Interviewer: One arginine on a strand of this target, a DUF523 domain-containing protein from Bacillota, offers a nanobody both its charge and its backbone.

The target sequence: MEVLVQKGYGILQLPCPETLALGICRPPMNYDDYNTTEHRKLCERLCDIPVQMIRRHHEAGDTLVGMIGIQDSPNCAISGRRGVFMEILLEQLEKVSLPLPRIEVPVEYSEGKPEVQTAFLHELDQWIKEND

The starting nanobody: DVQLVESGGGLVQPGGSLRLSCAASGDFLDVNRMGWYRQAPGKQRELVATISSSGNIRYADSVKGRFTISRDNAKNTVYLQMNSLRPEDTAVYYCNADVALRPRRYLDYWGQGTLVTVSS

How do they meet?

Designer: Numbering each chain sequentially, that is target Arg102. It forms salt bridges with binder Asp98 and Asp108 and pairs backbones with binder Tyr106, all in CDR3. All structures and outcomes here are computed, not measured.

Interviewer: Is the effect of Asn32His with Asp98Gln on affinity positive, negative, or null?

Designer: Negative, as predicted. Originally, Asn32 in CDR1 hydrogen-bonds to the target's Ile78 backbone, and Asp98 bridges target Arg82 and Arg102. Losing that charge may hurt, but the variant cannot be placed reliably, and neither edit is isolated.

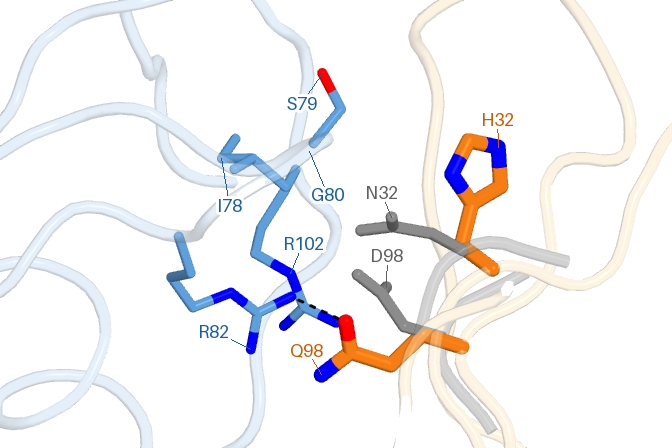
Asn32His and Asp98Gln, with old side chains gray and new ones orange, beside target Ile78, Arg82 and Arg102 in blue. Only one of the repeated predictions is pictured each time, with dashes for its possible hydrogen bonds; the description keeps to bonds found in a majority of the models.

Interviewer: How does binding shift, if at all, with Ser54Glu?

Designer: It shifts upward in the model, making this the current lead. In CDR2, serine grazes target Gly80, while glutamate also brushes target Arg81. Charge attraction is plausible, though no salt bridge appears.

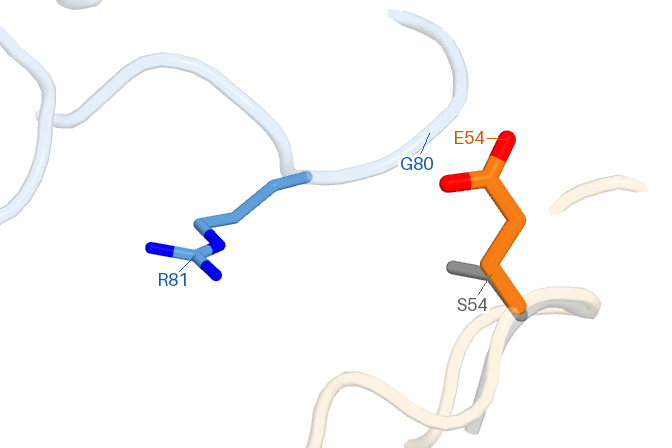
Ser54Glu beside target Gly80 and Arg81.

Interviewer: Arg104His with Leu107Trp: keep or toss?

Designer: Keep both; predicted binding improves. His104 retains the backbone pairing with target Glu104 and trades a salt bridge to target Glu123 for contact with Phe120. Binder Arg102 and Arg105 take up Glu123, the former releasing target Glu130. Trp107 covers target Pro99, Leu100 and Pro101, where leucine meets only Pro101. Broader nonpolar contact probably helps, but the credit cannot be divided.

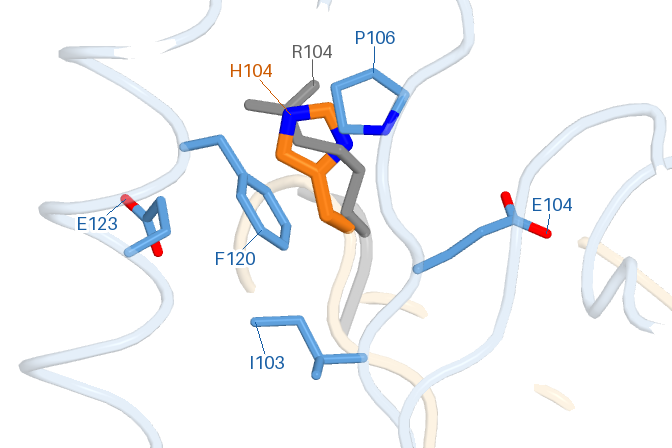
Arg104His beside target Glu104, Phe120 and Glu123.

Interviewer: Is Asn56Arg positive, negative, or null for affinity?

Designer: Negative, by prediction. This CDR2 residue still lies against target Arg81 but loses its hydrogen bond to that backbone. It also brings two positive charges together, which likely repel.

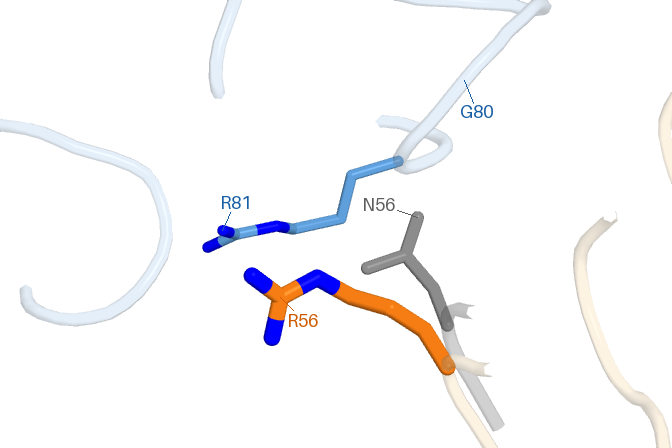
Asn56Arg beside target Gly80 and Arg81.

Interviewer: Can you tell me how binding shifts with Asp98Asn?

Designer: Downward, in the model. Asparagine is about aspartate's size but neutral, and the salt bridges to target Arg82 and Arg102 dwindle to glancing contacts. That suggests charge matters here.

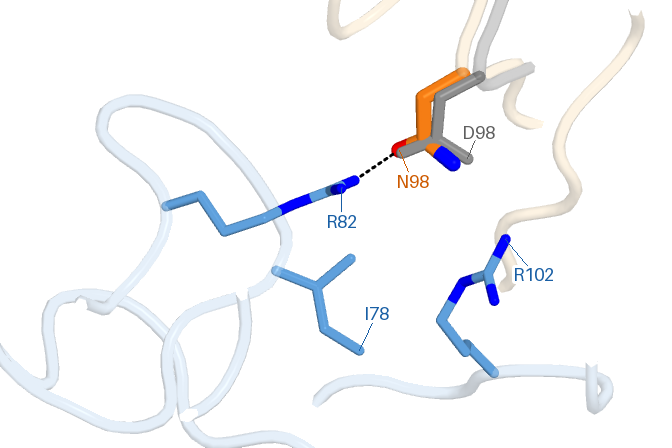
Asp98Asn beside target Ile78, Arg82 and Arg102.

Interviewer: Ser52Leu with His104Thr: keep or toss?

Designer: Toss; predicted binding worsens greatly. In the current lead, Ser52 in CDR2 skims target Gly80, and His104 rests against target Pro106 and Phe120. The variant has no dependable modelled arrangement, so contacts cannot explain the drop.

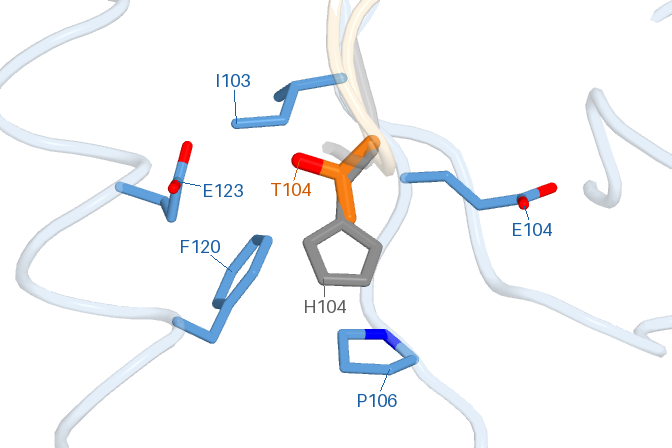
His104Thr beside target Pro106 and Phe120.

Interviewer: Is Pro103Tyr with Tyr106Arg positive, negative, or null?

Designer: Negative for computed affinity. In CDR3, Tyr103 loses most of proline's contact with target Glu123, while Arg106 keeps tyrosine's contacts. Elsewhere two salt bridges form, but CDR1 loses hydrogen bonds and framework Arg45 parts from target Glu94. Either edit could be responsible.

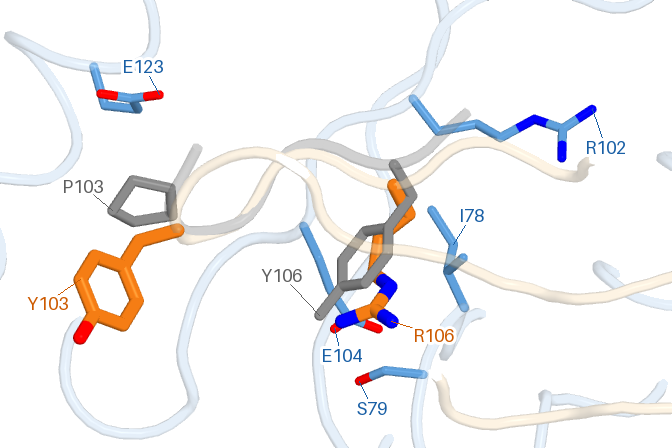
Pro103Tyr and Tyr106Arg beside target Ile78, Arg102 and Glu123.

Interviewer: Does binding shift with Asp98Glu?

Designer: It is predicted to rise, so Glu98 joins the current lead. Both salt bridges, to target Arg82 and Arg102, persist, while binder Arg33 loses a hydrogen bond. The longer acid may reach the arginines more comfortably, though the contacts alone show no gain.

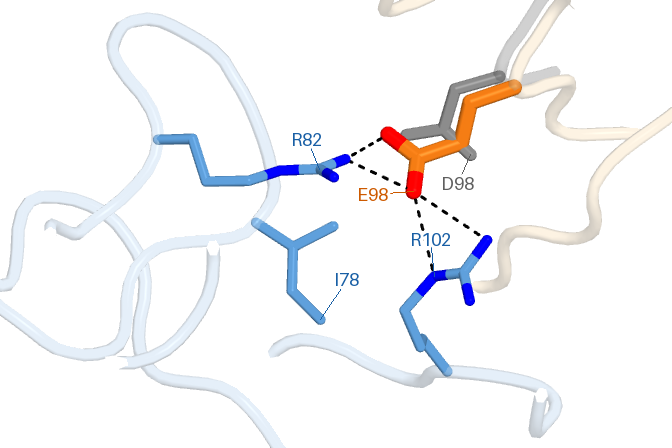
Asp98Glu beside target Arg82 and Arg102.

Interviewer: Asn56Asp with Trp107Tyr: keep or toss?

Designer: Toss; modelled binding weakens. Asp56 loses the hydrogen bond to the target's Arg81 backbone. Tyr107 gains hydrogen bonds to target Glu130 and Asn131 but leaves Pro99 and Leu100. Polar bonds may not repay that lost packing, though the edits' effects are entangled.

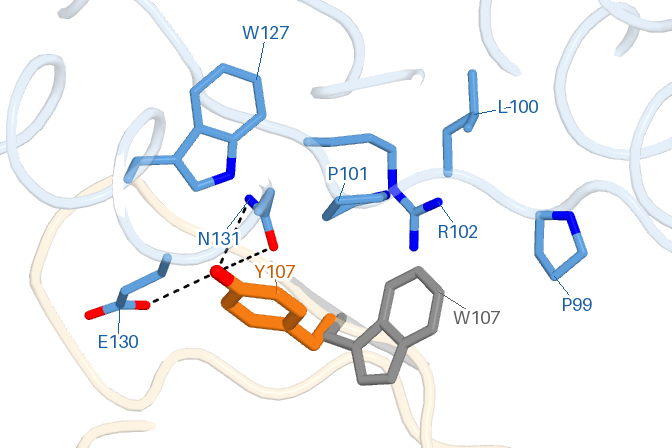
Trp107Tyr beside target Pro99, Leu100, Pro101, Glu130 and Asn131.

Interviewer: Is His104Phe with Tyr106Trp positive, negative, or null?

Designer: Strongly negative for predicted affinity. Both rings touch more of the target: Phe104 adds Ala119 and Glu123, and Trp106 adds Ser79. Yet binder Trp107 slips off target Pro99 and Leu100, and binder Asn56 loses its hydrogen bond. Perhaps the added bulk displaces other parts of the interface.

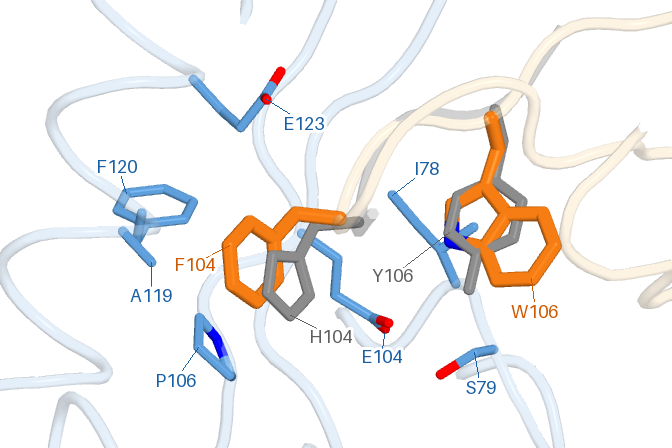
His104Phe and Tyr106Trp beside target Ser79, Ala119, Phe120 and Glu123.

Interviewer: How does binding shift, if at all, with Asn32Gln and Tyr106Gln?

Designer: Sharply downward, in the model. Gln32 loses the hydrogen bonds to the target's Ile78 and Gly80 backbone, which binder Arg33 takes over. Gln106 adds a hydrogen bond to target Arg102 but leaves Ile78, and binder Trp107 loses its whole patch. The lost nonpolar contact is a likely cost.

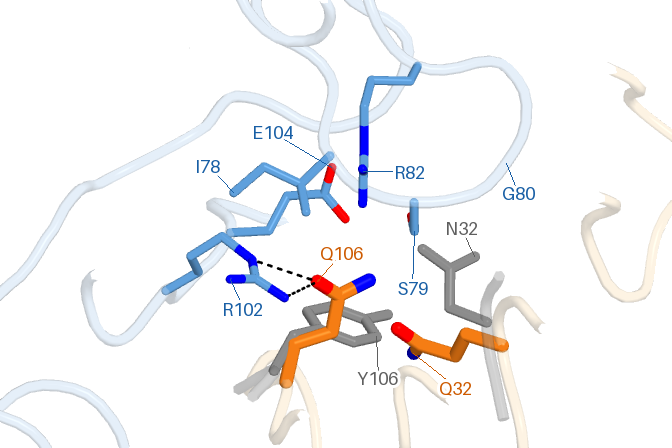
Asn32Gln and Tyr106Gln beside target Ile78, Gly80 and Arg102.

Interviewer: Ser52Ala: keep or toss?

Designer: Either. Predicted binding is about the same, and serine stays. Both side chains only graze target Gly80. Binder Asn56 loses its contacts with target Arg81 at no evident cost.

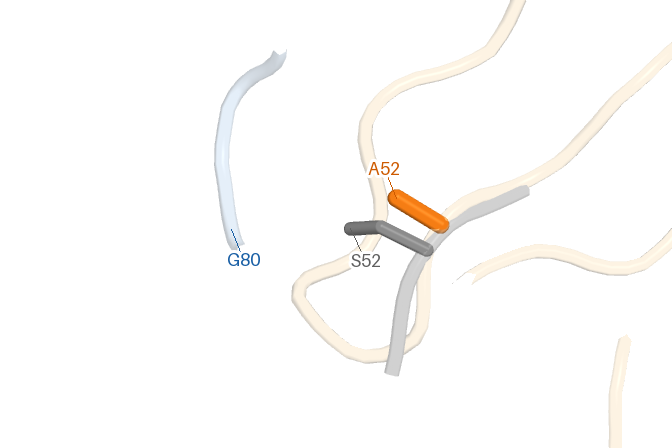
Ser52Ala beside target Gly80.

Interviewer: Is Tyr106Gln alone positive, negative, or null?

Designer: Strongly negative for computed affinity, even without Asn32Gln. Glutamine keeps the backbone pairing with target Arg102, adds a hydrogen bond to it and still touches target Ile78. However, binder Asn32 loses its hold on the target's Ile78 to Gly80 loop. The tyrosine ring may help seat that loop against CDR1.

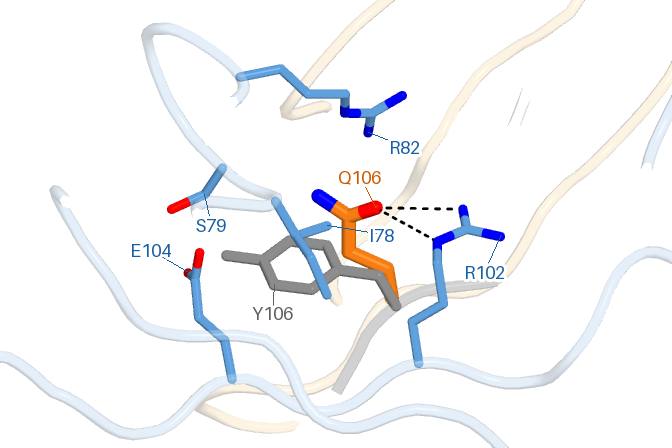
Tyr106Gln beside target Ile78, Ser79 and Arg102.

Interviewer: Could you say how binding shifts with Arg105His?

Designer: It is expected to fall. This CDR3 residue stays against target Ile103 and Trp127, but its salt bridges to target Glu123 and Glu130 give way to hydrogen bonds with Glu123. Binder Arg102 picks up Glu130, apparently without making up for the missing charge.

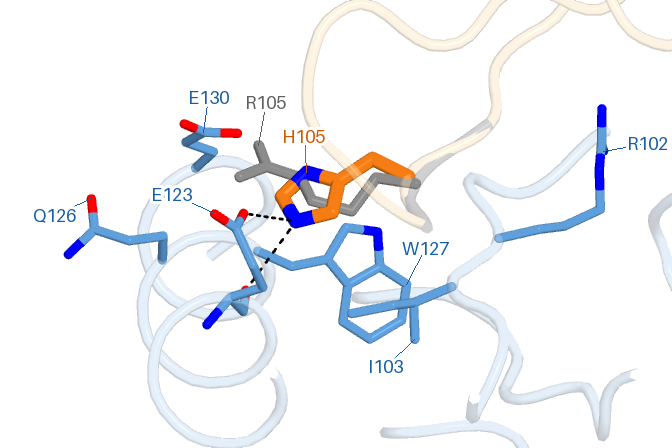
Arg105His beside target Ile103, Glu123, Trp127 and Glu130.

Interviewer: Glu98Met: keep or toss?

Designer: Toss; predicted binding worsens. Methionine leans on target Ile78 but cannot form salt bridges with target Arg82 and Arg102, and binder Asn32 loses its hydrogen bonds. Length without charge seems insufficient.

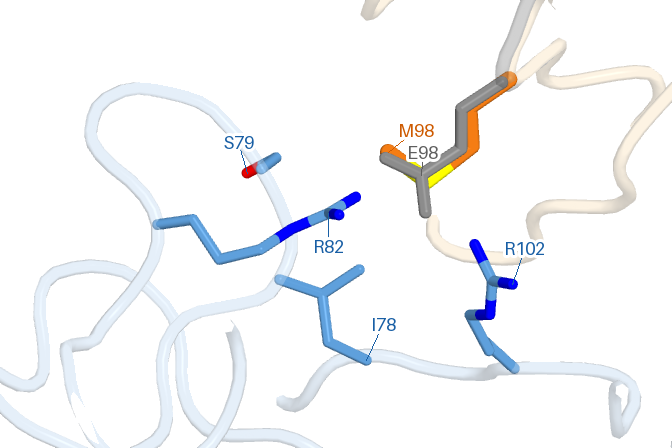
Glu98Met beside target Ile78, Arg82 and Arg102.

Interviewer: Is Asn56Gln positive, negative, or null?

Designer: Roughly null for modelled affinity, so asparagine stays. Glutamine remains against target Arg81 and exchanges the hydrogen bond to that backbone for bonds to target Tyr31 and the Arg82 backbone. Binder Asn32 loses its bond to target Gly80. It looks like an even trade.

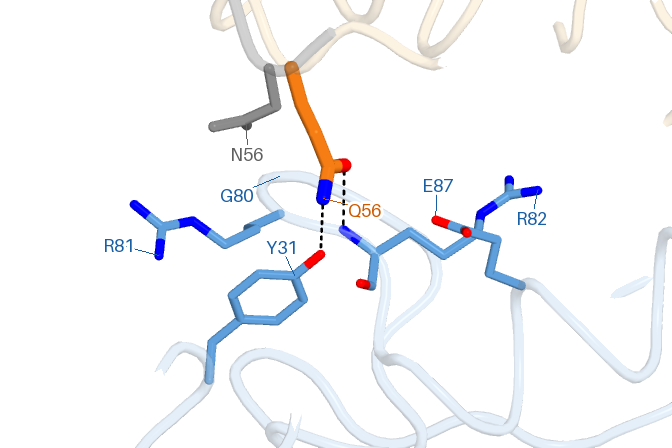
Asn56Gln beside target Tyr31, Arg81 and Arg82.

Interviewer: Which design comes out best overall?

Designer: The one carrying Ser54Glu, Asp98Glu, Arg104His and Leu107Trp. It is predicted to bind far better than the start, with moderate confidence in its interface.

Its sequence: DVQLVESGGGLVQPGGSLRLSCAASGDFLDVNRMGWYRQAPGKQRELVATISSEGNIRYADSVKGRFTISRDNAKNTVYLQMNSLRPEDTAVYYCNAEVALRPHRYWDYWGQGTLVTVSS

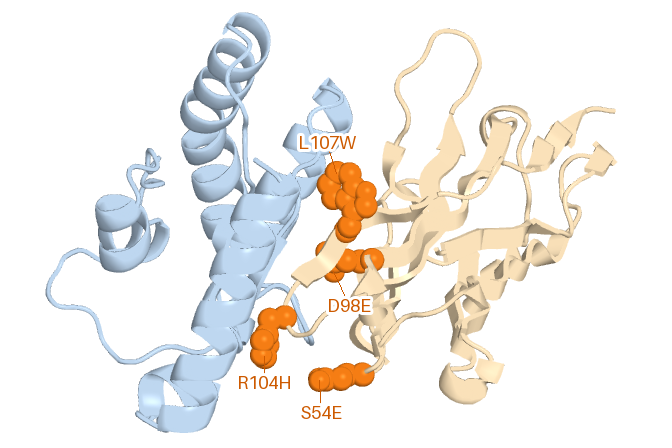
The final complex, with the target pale blue, the binder pale orange and side chains that differ from the start as orange spheres.

Interviewer: What does this target want from a binder?

Designer: The predictions favor a CDR3 that pairs backbones with the target's strand and matches the charges around it. That means an acid at binder position 98, preferably glutamate, for target Arg82 and Arg102; arginine at binder 105 for target Glu123 and Glu130; and tyrosine at binder 106 against target Ile78. Binder His104 and Trp107 are favored as a pair, covering target Phe120 and the Pro99 to Pro101 loop. In CDR2, glutamate suits position 54, either amide suits 56, and serine or alanine suits 52.

They disfavor a neutral residue at binder 98, histidine at 105, glutamine at 106, and arginine at 56 beside target Arg81. Enlarging the rings at binder 104 and 106 together also fares poorly, so weigh any new contact against those it may cost elsewhere.